# A helical minibinder against a HIT domain protein

## The starting design

The starting design is a 77-residue minibinder with two helices, both lying against a HIT domain-containing protein from Actinomycetota.

Target sequence: MSSRASRAWSAGARSSAGTTSSSSTGRGAGTATTTRPGCCGARSASSSRSAAERSRRKGSSLPEDCLFCRLVREGDHVNAAEGFVAVRDINPKAETHLLVIPERHVDSFREISEFPADEAKRMLEFVAETAKAAGLEDYRVVVNVGEGGGQTVFHLHWHILGGRVWGMAG

Starting binder: QNNNPSSQFKMNQRMMKITLYMLSIVMDGIEDTEDEIEEVEEAGGDEEALKELRKMRKMLKMMRKMLLQMGLALASQ

Co-folded model of the target and the binder:
């Protein structure tokens, strides 16, 4: 009848939620063996909906182990358009500090050529539109490139900094 | 605050992996709960069961939100 929610939470039986092994039964297999360091994830494996036979629901696929990919799908967005979202930085370095994140996972600005040209143009437009929607007339736009440039999550993202800025020096 | 920066960086990486793992569990729980709501609705809509399932869905979505914020805080330093 309707005890599936209870079953889900006795999930101990399904603790396959990707932990070690989605294996615990009922979990789609992750192929997180080669997690790309450019994304914050260690397991690029995916598995949810159902498993092809394997994932439950088979989700089969594990979500990517990239925080920003998850924020694009599941986060609280202060602005969104097809292919792009903006979220608030929780540790702001300015009175207004937003992150613009493309849905396309590209590791950094070094790989900007992986974007189709029209999508790259829309990305720049979305950055400007996001600043305008946040009520900013003057602002700074920053992209950190590589660990030495201050990039800590390897999923391309743009910082919009408005008002007094106290971090992210040039 | 007095942590060695290298130790703090490694701690944040470990916590990020834990956070992403817990997010996967919560996301699976949301999906399972939504499927169960649909099954109960198709089976005649037991109102008491639906009420409890919807409470669980809401709690899981709140947990998802908190985990995403924790991940963002870890990524921001």

On binder helix 1, M16 and L20 rest against target L67, while L23 and M27 meet target R70 and E74. On helix 2, L68 lies across target R70, L71 and E74, and L72 reaches target F68, L71 and I90. The binder's C-terminal end hydrogen-bonds to target D89, N91 and T152, and scattered contacts extend to the target's N-terminal region.

All structures and binding outcomes here are in silico predictions from a model, with nothing measured. Substitutions are always in the binder, and each mutant is made from and compared with the best design so far.

## The periphery and the face of helix 2

F9->Y + E31->L is expected to help. Binder E31 gives up a salt bridge to target R57, neither new side chain finds a lasting partner, and the binder repositions. These contacts do not explain the gain. Both substitutions are carried forward.

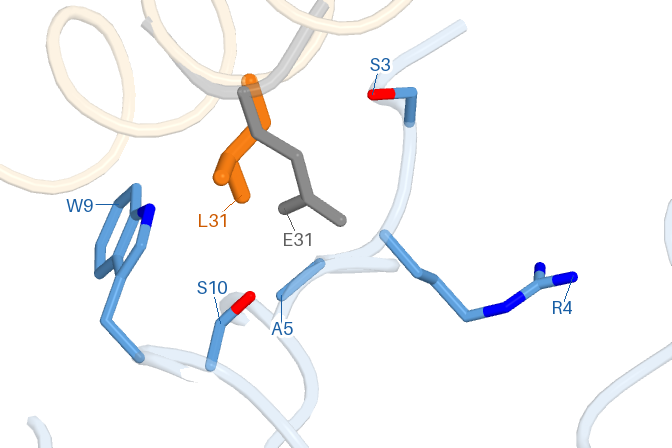
E31->L near target R4, A5 and W9, with the old side chain in gray, the new in orange and target residues in blue. Each close-up shows one of several predicted models, with close polar atoms joined by dashes; the description keeps to bonds found in a majority of the models.

With E34->Q + D35->N + A73->E, predicted binding is sharply reduced. Binder positions 34 and 35 stay clear of the target. Where A73 grazes target I90 and N91, the glutamate grazes only I90. A charge beside that hydrophobic side chain may be costly, though the other substitutions could contribute.

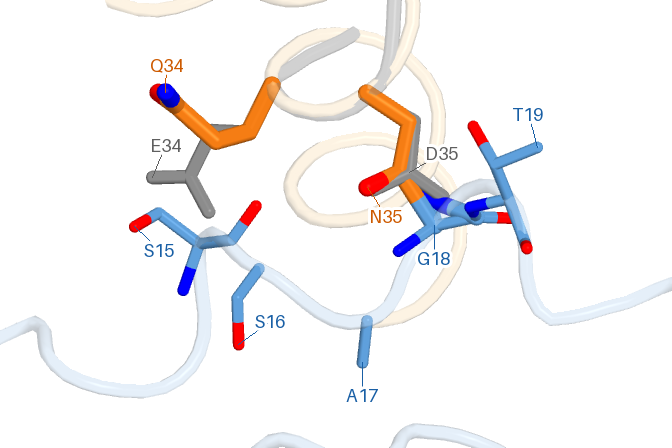
E34->Q and D35->N, with target S15 through T19.

L68->T is predicted to destabilize the complex severely. The leucine spans target R70, L71 and E74, and with threonine the model cannot place the binder reliably. A short, polar side chain probably cannot cover target L71 and the aliphatic stems of its charged neighbors.

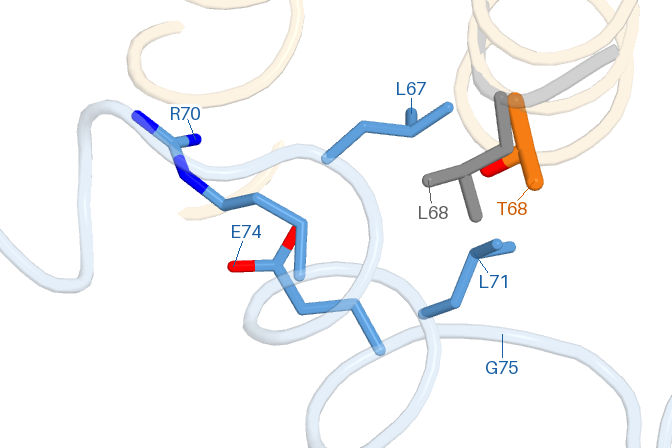
L68->T laid onto the earlier pose, beside target R70, L71 and E74.

D28->G leaves predicted binding about the same. The aspartate has no regular partner and the glycine only brushes target K58, so little is lost or gained. The substitution is not kept.

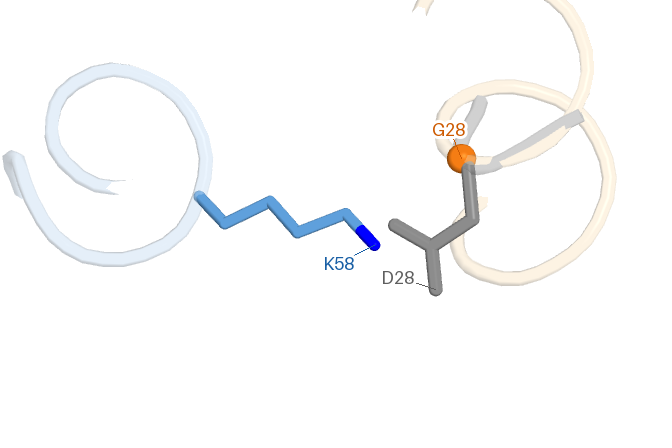
D28->G beside target K58.

## Helix 1 along target residues 64 to 74

The calculation favors N4->S + T19->I + M27->R. Binder positions 4 and 19 have no stable contact before or after. M27 leans on target E74, whereas the arginine forms a salt bridge with target E64, despite coming near the like-charged target R70. The binder moves, and its L72 leaves target L71. Charge pairing plausibly explains the gain, although it is not tested alone. All three substitutions are kept.

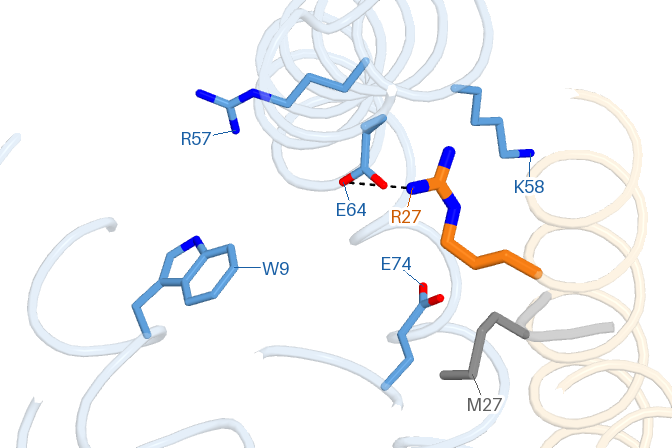
M27->R, with target residues including E64 and E74.

The L20->V mutant is expected to be a stronger binder. Valine keeps leucine's contacts with target D65 and L67, while a backbone-mediated hydrogen bond to target R70 passes from binder position 20 to L23. Binder Q13 gains a hydrogen bond to the backbone of target T152 and binder M16 reaches target V153, though binder Q69 leaves target I90. The smaller side chain seems to let helix 1 settle better. This becomes the best design so far.

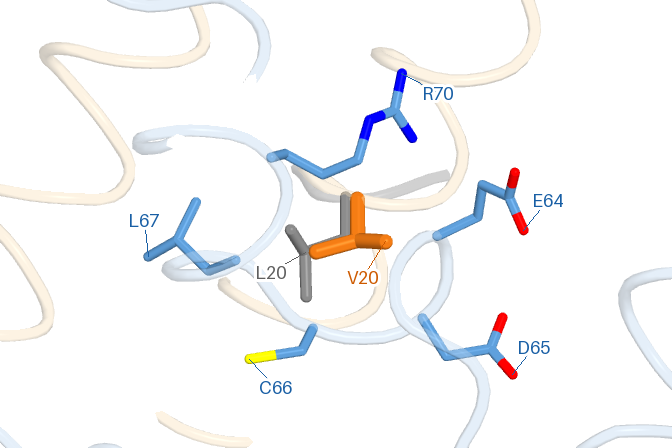
L20->V beside target D65, L67 and R70.

## The rim and the binder's C-terminal end

For E39->D + A73->Y, predicted binding is essentially unchanged. Binder position 39, previously free, touches target S46 and pairs with target R54. The tyrosine lies against target I90 and N91, replacing alanine's backbone hydrogen bond to N91. The added contacts bring no net benefit.

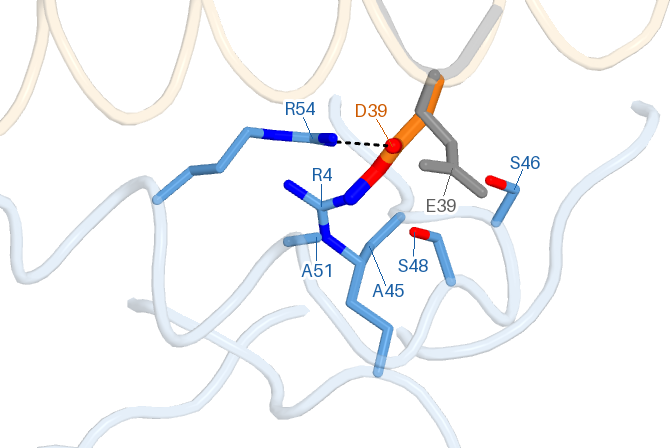
E39->D near target S46 and R54.

D28->N + A73->Y is neither favored nor disfavored by the calculation. The asparagine skims target S22, where the aspartate had no partner, and the tyrosine makes the same exchange as before. Binder Q69 regains target I90 while binder S76 slips off target N91, so gains and losses may cancel.

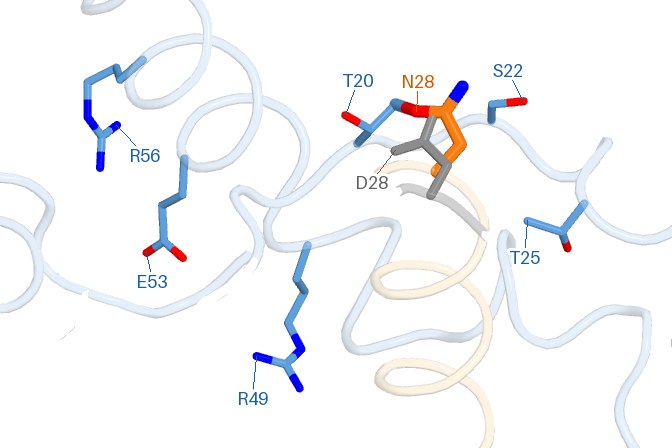
D28->N, with target T20, S22 and T25.

L23->I + A75->M is expected to hurt badly. Isoleucine still touches target R70, but the hydrogen bonds to it from binder positions 23 and 24 disappear. Methionine retains alanine's contacts with target F68 and T152 and adds target V153. Other contacts also form as the binder moves. The loosened hold on target R70 or crowding around binder position 75 could be responsible.

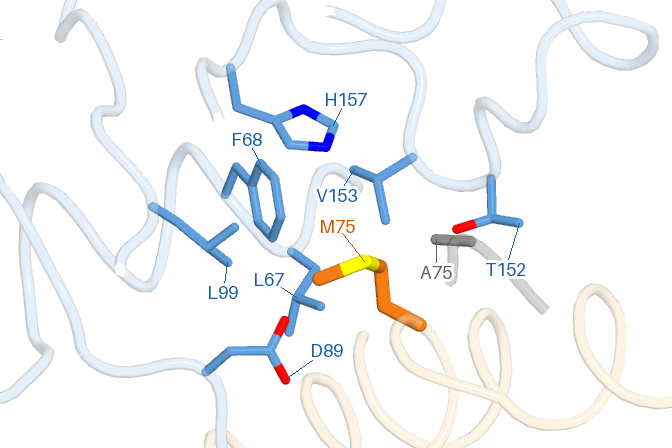
A75->M among target F68, T152 and V153.

E39->D alone makes no appreciable difference to predicted binding. The aspartate again forms a salt bridge with target R54 that the glutamate lacks. Exposed ion pairs often contribute little, because water solvates both charges well.

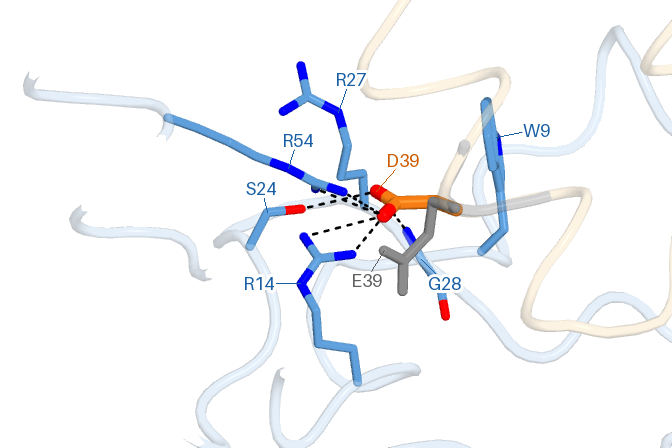
E39->D, with target residues including R14 and R54.

## The hydrophobic face and its flanks

V20->F is strongly disfavored by the calculation. The ring adds target E64 and C66 to valine's contacts with D65 and L67. However, binder Y9 loses target E147, binder Q13 loses target T152, and binder M16 loses target V153. The bulk probably levers helix 1 away, which fits the predicted order here: valine, then leucine, then phenylalanine.

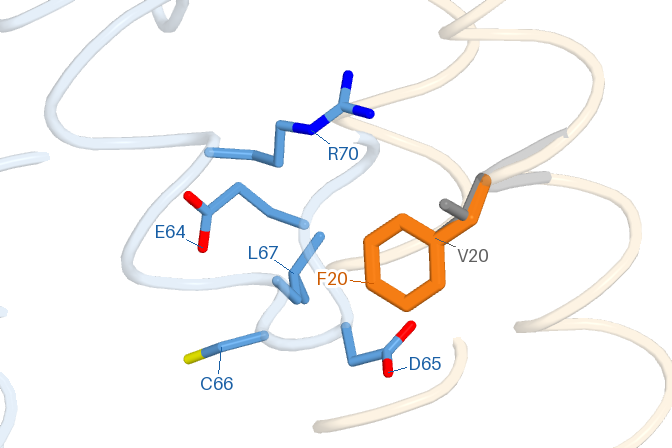
V20->F against target E64, D65, C66 and L67.

Predicted binding holds level with D35->G + E42->L. Binder position 35 loses only a glancing contact with target R49, and position 42 stays off the target. Both seem peripheral.

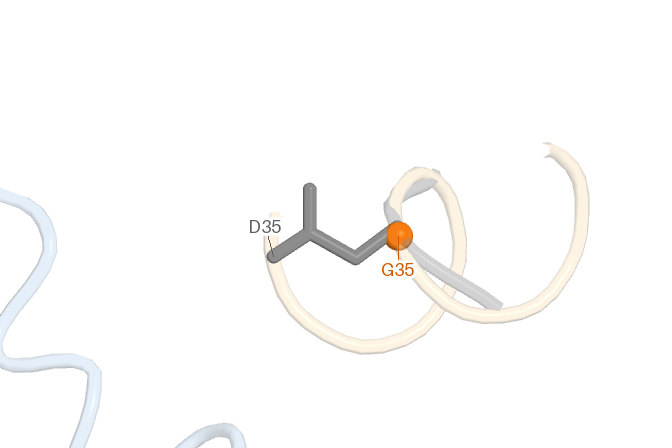
D35->G, with no target residue close enough to be drawn.

The E38->S + L68->R mutant is expected to be a far weaker binder. Binder E38 has no regular partner to lose, while L68 covers target R70, L71 and E74. As with threonine at binder position 68, no reliable placement emerges. Losing the leucine is the likely cause, perhaps aggravated by a positive charge beside target R70.

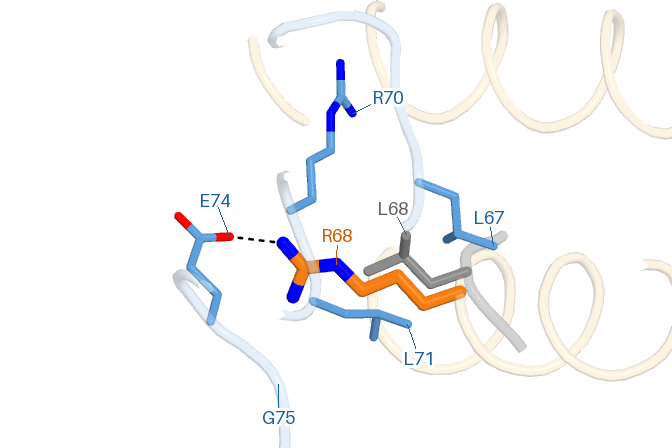
L68->R beside target R70, L71 and E74.

M16->I + E39->D + M62->K is predicted to leave the complex about as stable as before. Isoleucine keeps methionine's contact with target L67 but misses target V153. Binder D39 again pairs with target R54, and binder position 62 remains out of contact. A different hydrophobic residue at position 16 thus appears tolerable.

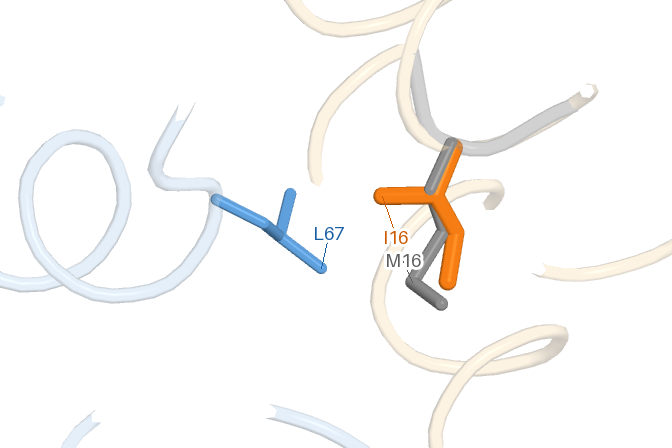
M16->I beside target L67.

With R27->A + A75->G, predicted binding falls steeply. In the best design so far, binder R27 pairs with target E74, and alanine can only graze that residue and target R70. Glycine keeps the backbone hydrogen bond to target T152 but loses the contact with target F68, and it generally weakens helices. The hydrogen bonds from binder L23 and S24 to target R70 also go. Either substitution could account for the drop.

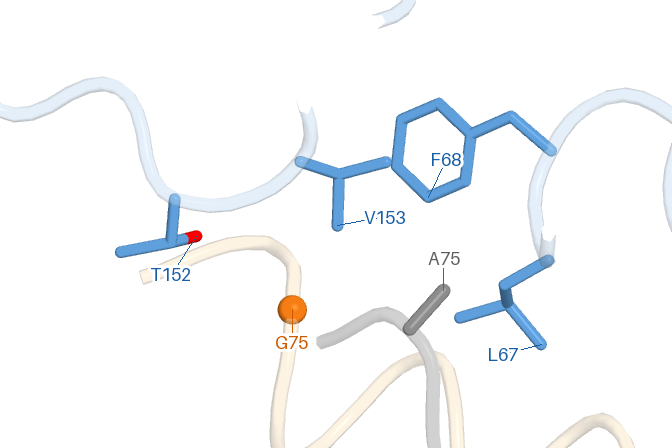
A75->G near target F68 and T152.

D28->E + R64->P + L72->E is expected to hurt considerably. Binder position 28 gains only a faint contact with target K58. Proline removes binder R64's contact with target E74 and probably distorts helix 2. Binder position 72 trades target F68 for L71 while keeping I90, which puts a charge among hydrophobic side chains. Hydrogen bonds to target R70 and D89 are lost too. The proline and the glutamate at 72 are both plausible causes.

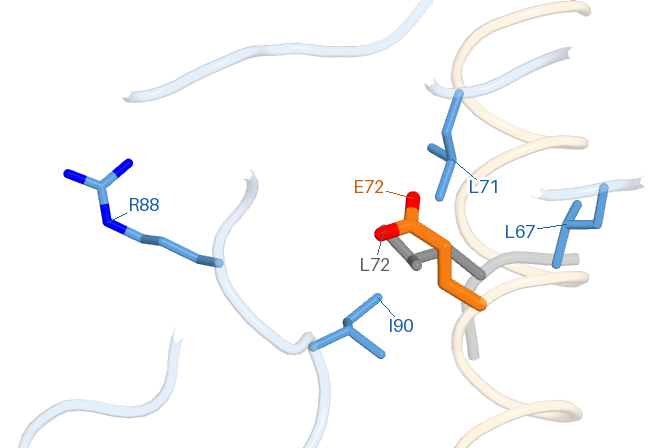
L72->E near target L71 and I90.

A73->Y alone leaves predicted binding much as it is. The ring gains contact with target I90 and N91, but the backbone hydrogen bond to N91 goes, and binder S76 loses target D89 and N91. Since a large residue fits, any cost of the earlier glutamate here more likely comes from charge than size.

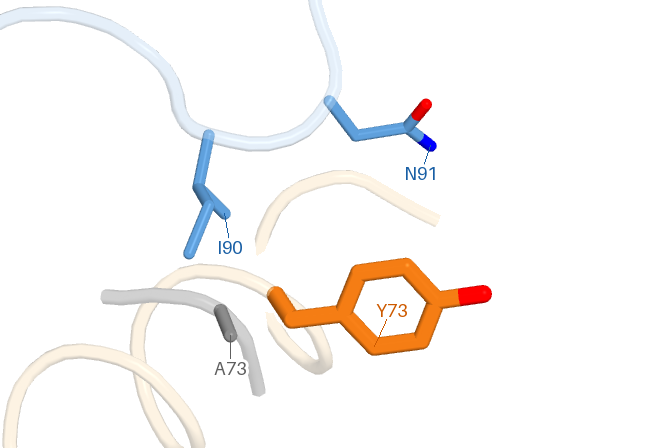
A73->Y against target I90 and N91.

## The final design

The best design overall carries N4->S + F9->Y + T19->I + L20->V + M27->R + E31->L. It is expected to be a much stronger binder than the start, and its interface is modelled with confidence.

Final binder: QNNSPSSQYKMNQRMMKIIVYMLSIVRDGILDTEDEIEEVEEAGGDEEALKELRKMRKMLKMMRKMLLQMGLALASQ

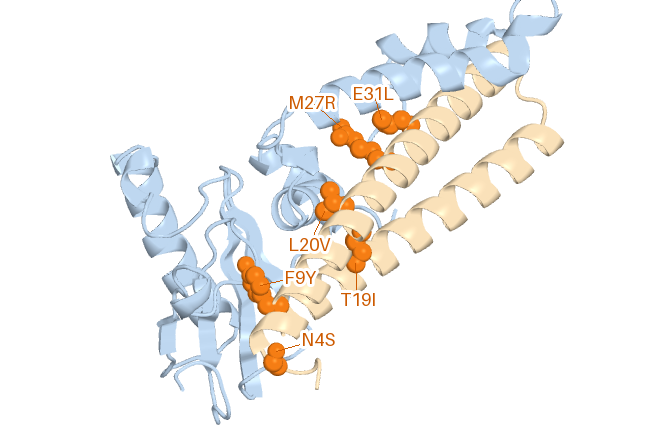
The whole final complex, with the target in pale blue, the binder in pale orange and the side chains that differ from the start as orange spheres.

## What this target wants

The predictions favor hydrophobic cover for target L67, F68, L71 and I90. The clearest preferences are leucine at binder position 68, where threonine and arginine both abolish a reliable fit, and a compact valine at position 20. Binder position 16 appears to accept methionine or isoleucine. Binder L23, L72 and A75 also sit on this face, and mutants altering them are strongly disfavored, though always with other substitutions present.

Around that patch, the favored design places binder R27 against target E74, with R64 alongside, and hydrogen-bonds binder L23 and S24 to target R70. Binder Y9, Q13 and A75 meet target T152, while binder A73 and S76 engage the loop around target N91.

The calculation argues against aromatic bulk at binder position 20 and polar or charged residues at 68. With less certainty, it also argues against acids at 72 and 73, proline at 64, and resizing A75. The substitutions tried at binder positions 28, 39, 42 and 62 offer no predicted gain, even when they add a salt bridge.